The binder, an antibody Fv, covered one helix and the neighbouring loops of an XRE family transcriptional regulator from Bacillaceae. This surface mixed basic side chains with small polar and hydrophobic ones. All structures and binding effects described here were computed, and none was measured in a laboratory.

Target sequence: MNTKLNTWIQKHNLDLQWFQEASKFPSYQVQKLLDDPQYKPDGTTMRIVLSIVKKKEDTAKLSDFWDV

Starting design: VH: EVQLVQSGAEVKKPGESLKISCKGSGYTFTDYELGWVRQMPGKGLEWMGIIWIEDSWTRYSPSFQGQVTISADKSITTAYLQWSSLKASDTAMYYCARYGETPPPGFDHWGQGTLVTVSS VL: DIVMTQTPLSSPVTLGQPASISCRSSQSLLLTKEFTSLYWLQQRPGQPPRLLIYEASNRFSGVPDRFSGSGAGTDFTLKISRVEAEDVGVYYCMQDYEEPYTFGGGTKVEIK

Predicted complex (target, then binder):
């Protein structure tokens, strides 16, 4: 099952490799962020993700990816 | 220039309510988180909680959950820390601080502090 | 909660001599391959804290190069190469690896 973040990546014609390189998260963390819809990361992880996403879509919000 | 200006010192009695403020300027207020940190007299720093301004998503340290309320008013770029019923143990210095974007992360700008004194 | 332990509690230093402050976390603070969730703050007497070091070793804007941070995993060090009078104050390490964010107990640097 895909997360909203994974859907966003595909919508913007980006891929797993791009996210791995941009985020520098370890592989297990990337897997949770992209493939586990039940995973809710802590605020630091959310900040890193949002900063990366905003480089492509500067109007992105936390609520685009997680229920808050 | 980034500035966080806090409301003035308070002298209160136990059982009274209080709402202190932190006004941000010099940056886009809704793009950042803003945290509150307590420093009891002669003691170290304690993280109380943080608010993601754009979404009003507020998180608290377990030590402060249910003890205080963190909120913000985006229209006047102001964050708040409030108590419904103060205790003498709430006597402390309270700082607001902006949480920087990555990079650089961390509490990169601090308010001047608000001294709250609660005594009979 | 992640416990942050600082030593020493107090560091009296002769002006112009180095100071070294240790911070140990109860678990690794390595969040990504390049991001260590460790920060150093300075609180001068009567002033709010200010950020000195982010991500264990990076000086924040306007911080003199006599301040340096090092360490990885659970063991971190802040060094002041030549202590000046303006460096008197309390230094705190902080983690934001997970909530609640936690601080070390502080290290007081003072001129002897």
């Amino acid at each position: 099952m895909n997360t909203k973040l994974n859907t966003w990546i595909q919508k913007h014609n980006l891929d797993l490799q791009w996210f791995q390189e941009a985020s520098k998260f370890p592989s297990y963390q990337v897997q949770k962020l992209l493939d586990d819809p039940q995973y809710k990361p802590d605020g630091t992880t959310m900040r890193i993700v949002l900063s990366i996403v905003k480089k492509k879509e500067d109007t992105a919000k936390l609520s685009d990816f997680w229920d808050v | 220039e980034v500035q966080l200006v806090q409301s003035g010192a308070e002298v209160k009695k136990p059982g009274e309510s209080l709402k202190i403020s932190c006004k941000g300027s010099g940056y886009t207020f809704t793009d950042y988180e803003l945290g509150w940190v307590r420093q009891m007299p002669g003691k170290g720093l304690e993280w109380m909680g943080i608010i993601w301004i754009e979404d009003s998503w507020t998180r608290y340290s377990p030590s402060f959950q249910g003890q205080v309320t963190i909120s913000a008013d985006k229209s006047i770029t102001t964050a708040y820390l409030q108590w419904s019923s103060l205790k003498a143990s709430d006597t402390a210095m309270y700082y607001c601080a902006r949480y920087g974007e990555t990079p650089p992360p961390g509490f990169d700008h601090w308010g001047q502090g608000t001294l709250v004194t609660v005594s009979s | 909660d992640i416990v942050m332990t600082q030593t020493p509690l107090s560091s009296p230093v002769t002006l112009g001599q180095p100071a070294s402050i240790s911070c140990r976390s109860s678990q690794s603070l390595l969040l990504t391959k390049e991001f260590t969730s460790l920060y150093w703050l300075q609180q001068r007497p009567g002033q709010p804290p200010r950020l000195l070091i982010y991500e264990a070793s990076n000086r924040f804007s306007g911080v003199p190069d006599r301040f340096s941070g090092s360490g990885a995993g659970t063991d971190f060090t802040l060094k002041i190469s030549r202590v000046e009078a303006e460096d008197v104050g309390v230094y705190y390490c902080m983690q934001d690896y997970e909530e609640p964010y936690t601080f070390g107990g502080g290290t007081k640097v003072e001129i002897k």

Residues are numbered sequentially along each chain, without an antibody numbering scheme, and binder residues are labelled heavy or light. At the start, heavy E33, W52 and Y99 and light Y101 surrounded target R47 on the helix. CDR-H2 reached across to target K61, L62, S63 and V68, while CDR-L1 lay against target K24, F25, T44 and I48.

## Candidate 1: light F35I

Light F35I raised predicted affinity over the starting design. The phenylalanine in CDR-L1 had rested against target T44 and I48, whereas isoleucine kept only the I48 contact. A smaller, branched side chain may have fitted that aliphatic neighbour more comfortably, though the contacts alone did not explain the gain. This became the running best.

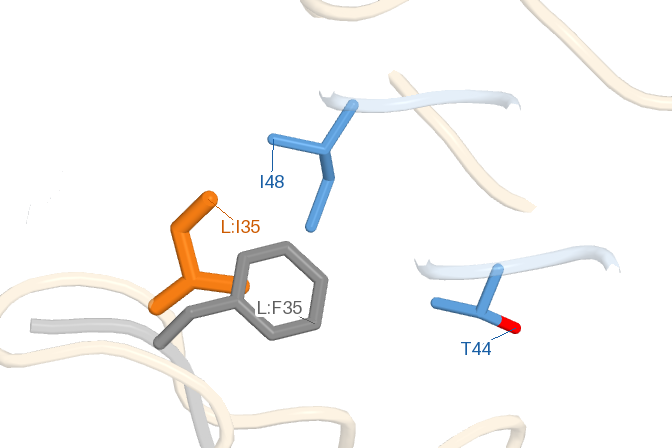
Light F35I beside target T44 and I48, with the old side chain in gray, the new one in orange and target residues in blue. Only one of the repeated predictions is pictured each time, with dashes for its possible hydrogen bonds; only those that persist from model to model count as bonds in the text.

## Candidate 2: heavy R59G and light E34D/E98D

With heavy R59G and light E34D/E98D, computed binding went down sharply. Heavy R59 had sat near target R47, light E34 against target K24, and light E98 just within reach of target D42. The variant could not be placed reliably, so its contacts were unknown. Glycine removed a side chain and both aspartates shortened the reach of an acid, but the loss could not be assigned to any one edit. None was kept.

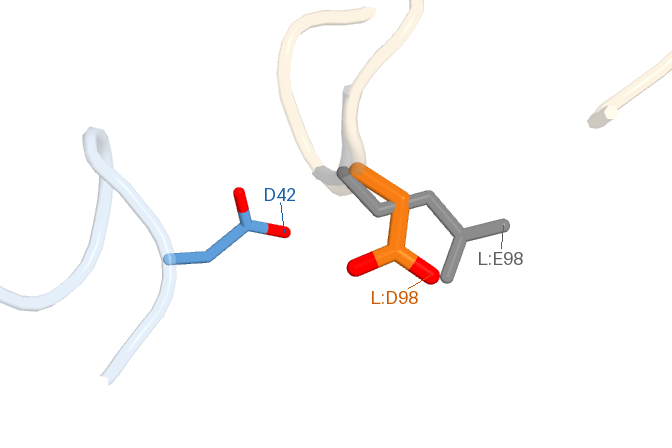
Light E98D near target D42, with the variant overlaid on the earlier pose.

## Candidate 3: heavy E101F

Heavy E101F, in CDR-H3, brought a predicted gain. The glutamate had only grazed target K54, while phenylalanine lay against target L50, S51 and K54. Covering the leucine and the hydrocarbon stem of the lysine with a ring was probably worth more than a loosely placed opposite charge. The edit joined light F35I in the running best.

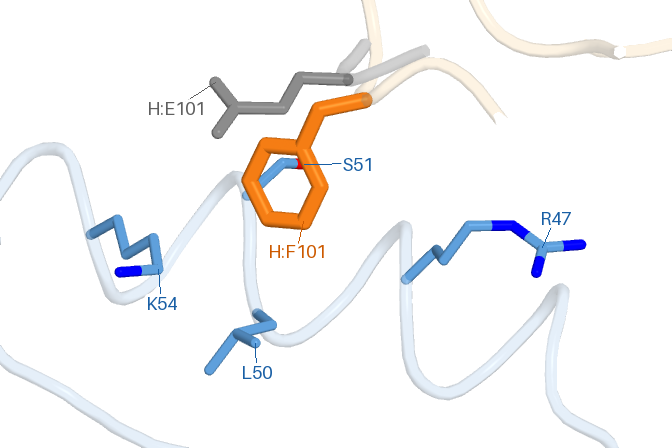
Heavy E101F with target R47, L50, S51 and K54.

## Candidate 4: light S37D/D96R/Y97M

Predicted affinity fell steeply with light S37D/D96R/Y97M. Light D96 had formed a salt bridge with target R47 and a backbone hydrogen bond to target T44, while light S37 and Y97 had merely brushed target T44 and D42, respectively. No dependable model of the new complex emerged. Turning an arginine's acidic partner into another arginine was a plausible cause, although the other edits could have contributed. The running best stood.

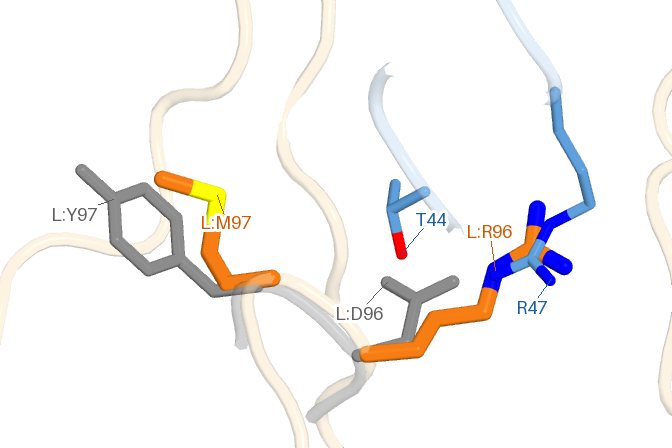
Light D96R/Y97M superimposed on the earlier pose, beside target T44 and R47.

## Candidate 5: heavy T102Y

Computed binding went up with heavy T102Y. The threonine in CDR-H3 had made marginal contact with target S51, and the tyrosine held no consistent target contact in this model, so the contacts left the gain unexplained. The edit was carried forward.

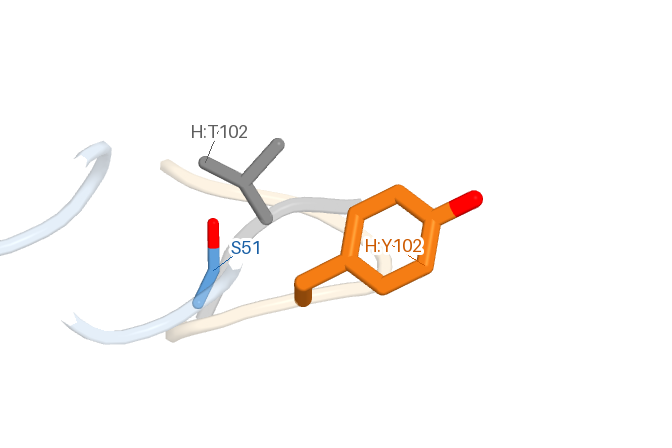
Heavy T102Y near target S51.

## Candidate 6: heavy G100D

Heavy G100D caused a large predicted loss and was dropped. The glycine had been at the very edge of contact with target R47, and the variant had no trustworthy placement. An acid near an arginine can look attractive, but glycine fits tight spaces and allows unusual backbone angles, either of which CDR-H3 may have needed.

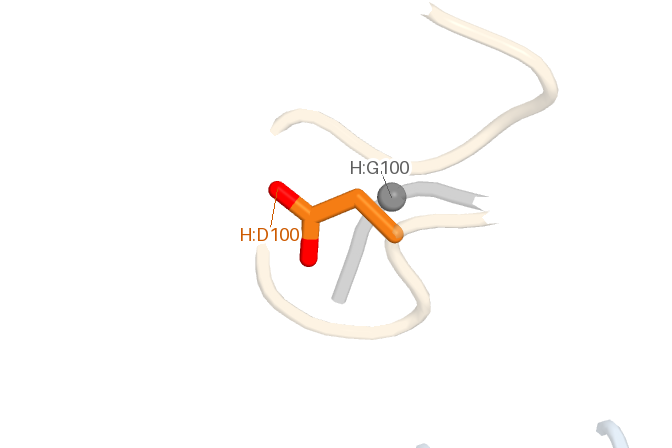
Heavy G100D overlaid on the earlier pose, with no target residue near enough to draw.

## Candidate 7: heavy E54K

After heavy E54K, predicted affinity decreased greatly. This CDR-H2 glutamate had formed a salt bridge with target K61. The variant's position on the target was uncertain, but reversing the charge would be expected to replace that attraction with repulsion between two lysines. The glutamate stayed.

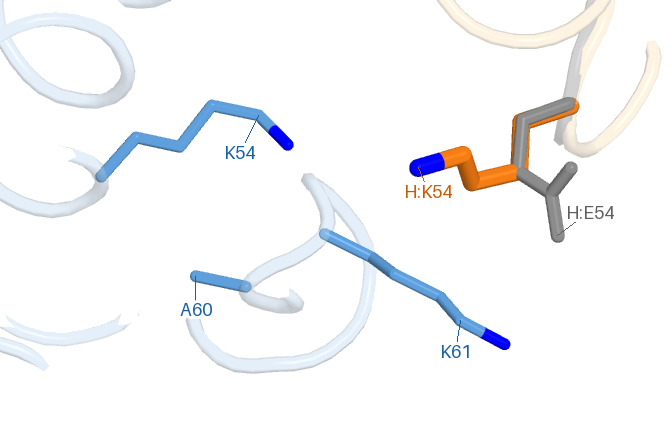
Heavy E54K set onto the earlier pose, with target K54, A60 and K61.

## Candidate 8: light T32V/Y97R/E99I

Light T32V/Y97R/E99I sent computed binding far down. Light T32 had nestled against target K24 and F25, while light Y97 and E99 had skimmed target D42 and G43, respectively. The new contacts could not be established. Together the edits removed the threonine hydroxyl and made the binder more positive opposite a basic surface; either might have hurt. All three were discarded.

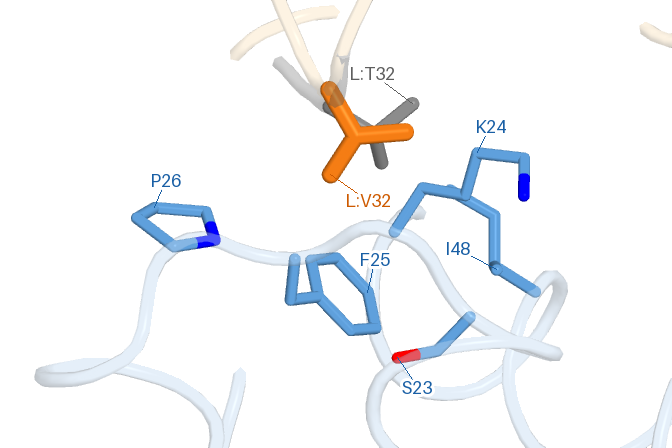
Light T32V on the earlier pose, among target S23, K24, F25, P26 and I48.

## Candidate 9: light D96G

Predicted affinity fell with light D96G. Glycine preserved the backbone hydrogen bond from CDR-L3 to target T44 but gave up the salt bridge to target R47. Elsewhere, heavy D55 gained contact with target L62 and light Y101 hydrogen-bonded to target T44, while heavy W57 lost target K40 and light I35 lost target I48. The missing charge pair was the simplest explanation, with those shifts perhaps contributing. The running best kept its aspartate.

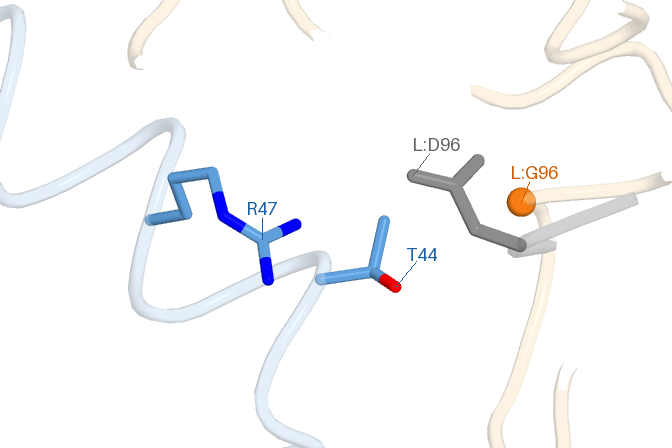
Light D96G beside target T44 and R47.

## Candidate 10: heavy R59L

The result of heavy R59L was a large predicted loss. The arginine had stood close to the like charge of target R47, so a neutral replacement might have been expected to help, yet the leucine variant yielded no reliable binding geometry. The contacts did not account for this. Heavy R59 may have supported CDR-H2 or nearby acidic residues within the binder, and it was retained.

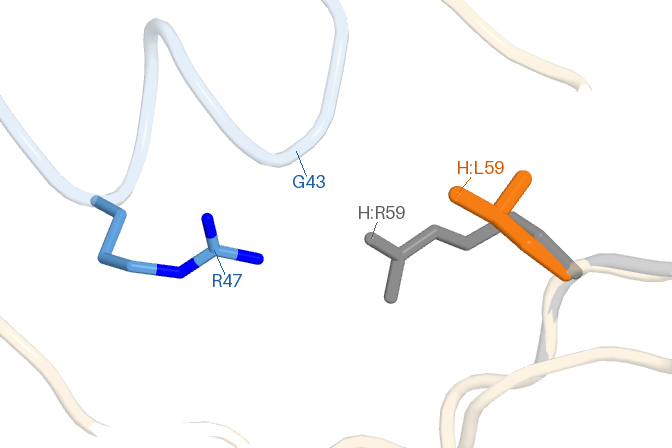
Heavy R59L superimposed on the earlier pose, near target G43 and R47.

## Candidate 11: heavy G100R and light T32S/Y97F

Combining heavy G100R with light T32S/Y97F lowered predicted affinity severely. Beforehand, light T32 had leaned on target K24 and F25, with only glancing contacts from heavy G100 to target R47 and from light Y97 to target D42. The new interface was too uncertain to read. The light edits were chemically mild, and candidate 6 made the glycine replacement the leading suspect, but it was not isolated here. Nothing was carried forward.

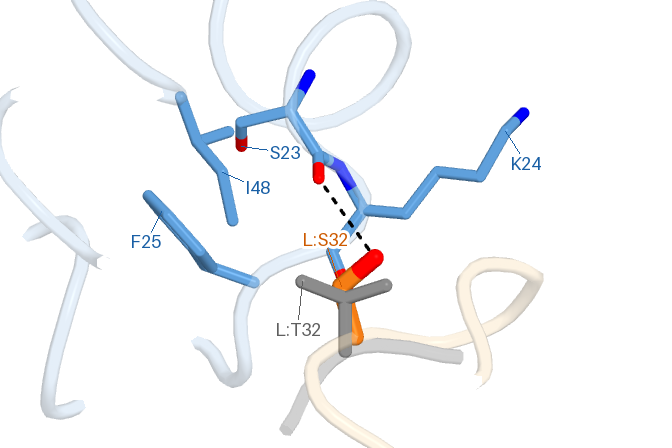
Light T32S with target S23, K24, F25 and I48.

## Candidate 12: light K33E

Light K33E left computed binding essentially unchanged. Both lysine and glutamate lay against target K24 and made the same backbone-to-backbone hydrogen bond with it. A main-chain bond needs no particular side-chain charge, which probably explained the tolerance. The running best kept the lysine.

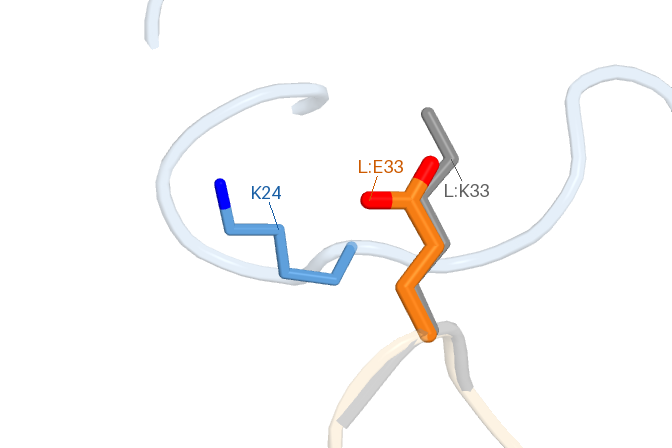
Light K33E beside target K24.

## Candidate 13: heavy W57R

Predicted affinity fell a long way with heavy W57R. The tryptophan in CDR-H2 had spread over target K40, M46, L62 and V68, whereas the arginine variant could not be positioned with any certainty. A positive charge probably suited neither the hydrophobic patch nor the lysine beside it. The edit was rejected.

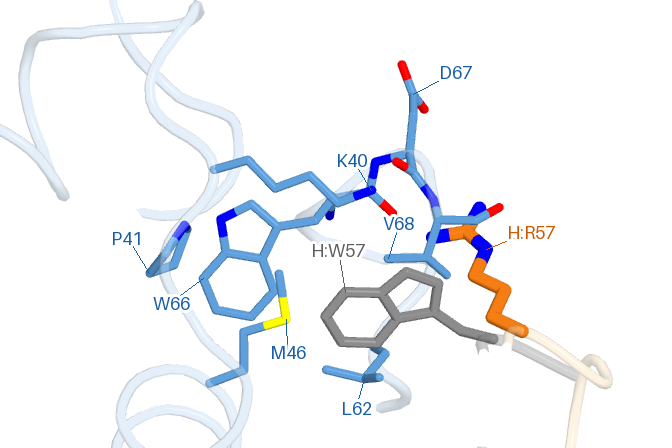
Heavy W57R overlaid on the earlier pose, with target residues including K40, M46, L62 and V68.

## Candidate 14: heavy W57M

Heavy W57M produced a large predicted loss. Methionine still reached target M46 and V68 but no longer K40 or L62. Its neighbours shifted too: heavy W52 exchanged target L50 for G43 and M46, heavy D55 exchanged target V68 for L62, and heavy R59 was no longer close to target R47. Hydrophobicity alone appeared insufficient, perhaps because a flexible chain could not brace the loop as a flat ring did. The running best was unchanged.

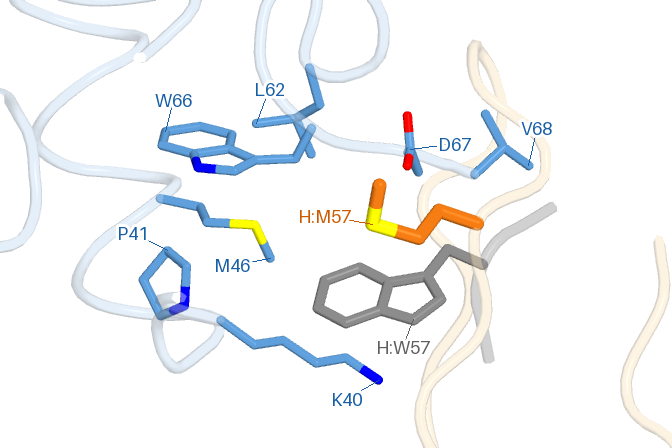
Heavy W57M amid target residues including K40, M46, L62 and V68.

## Candidate 15: heavy D55Y/W57Y and light E34T

With heavy D55Y/W57Y and light E34T, predicted affinity rose. Heavy D55 had hydrogen-bonded to target S63 and touched V68; the tyrosine lay along target K61, L62, S63 and V68 and hydrogen-bonded to the L62 backbone. Heavy Y57 kept the tryptophan's contacts with target K40, M46 and V68 but lost L62, and heavy W52 gained target M46. Light T34 touched target K24, as the glutamate had. The two tyrosines may have shared the patch effectively, although no edit could be credited alone. All three were kept.

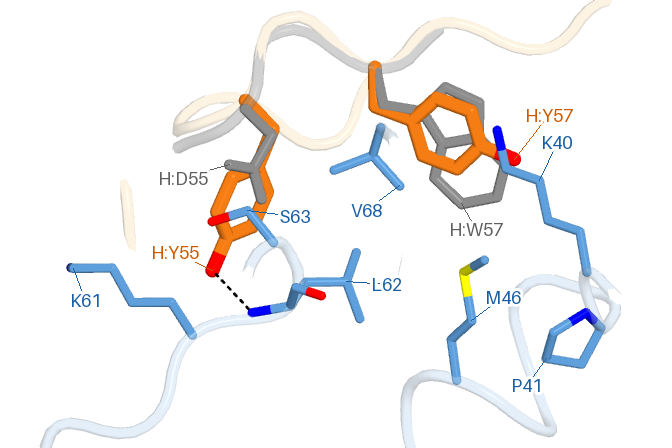
Heavy D55Y/W57Y with target residues including K40, M46, K61, L62, S63 and V68.

## What the predictions favored

Candidate 15 was the best overall, carrying heavy D55Y/W57Y/E101F/T102Y and light E34T/F35I, with predicted affinity far above the start.

Final design: VH: EVQLVQSGAEVKKPGESLKISCKGSGYTFTDYELGWVRQMPGKGLEWMGIIWIEYSYTRYSPSFQGQVTISADKSITTAYLQWSSLKASDTAMYYCARYGFYPPPGFDHWGQGTLVTVSS VL: DIVMTQTPLSSPVTLGQPASISCRSSQSLLLTKTITSLYWLQQRPGQPPRLLIYEASNRFSGVPDRFSGSGAGTDFTLKISRVEAEDVGVYYCMQDYEEPYTFGGGTKVEIK

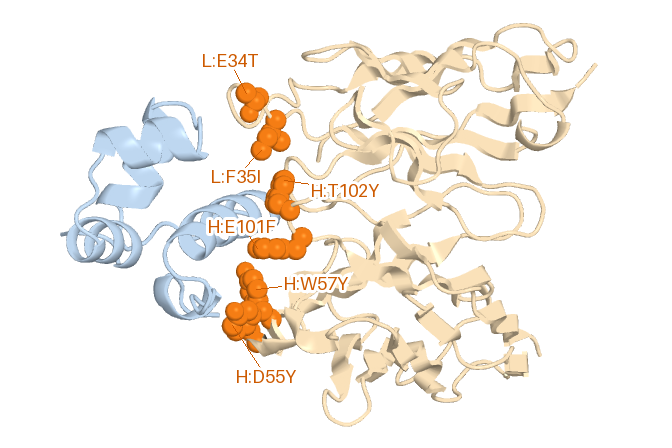
The whole final complex, with the target in pale blue, the binder in pale orange and side chains that differ from the start as orange spheres.

The predictions favored acids facing the target's basic residues: heavy E33 and light D96 at target R47, and heavy E54 at target K61. Rings enclosed that arginine, including heavy W52 and Y99 and light Y101, which, like heavy E33, were never varied.

Aromatic side chains were also preferred at heavy 101, over target L50, S51 and K54, and at heavy 102, which reached target R47, I48 and S51 in the final model. The patch around target M46, L62 and V68 favored a ring at heavy 57, accompanied in the best design by tyrosine at heavy 55. Isoleucine suited light 35 opposite target I48, while light 33 accepted either charge.

The predictions argued against removing or reversing the acids at heavy 54 and light 96, putting flexible chains at heavy 57, and placing charged residues at heavy G100. They also favored keeping heavy R59, despite its apparently awkward charge.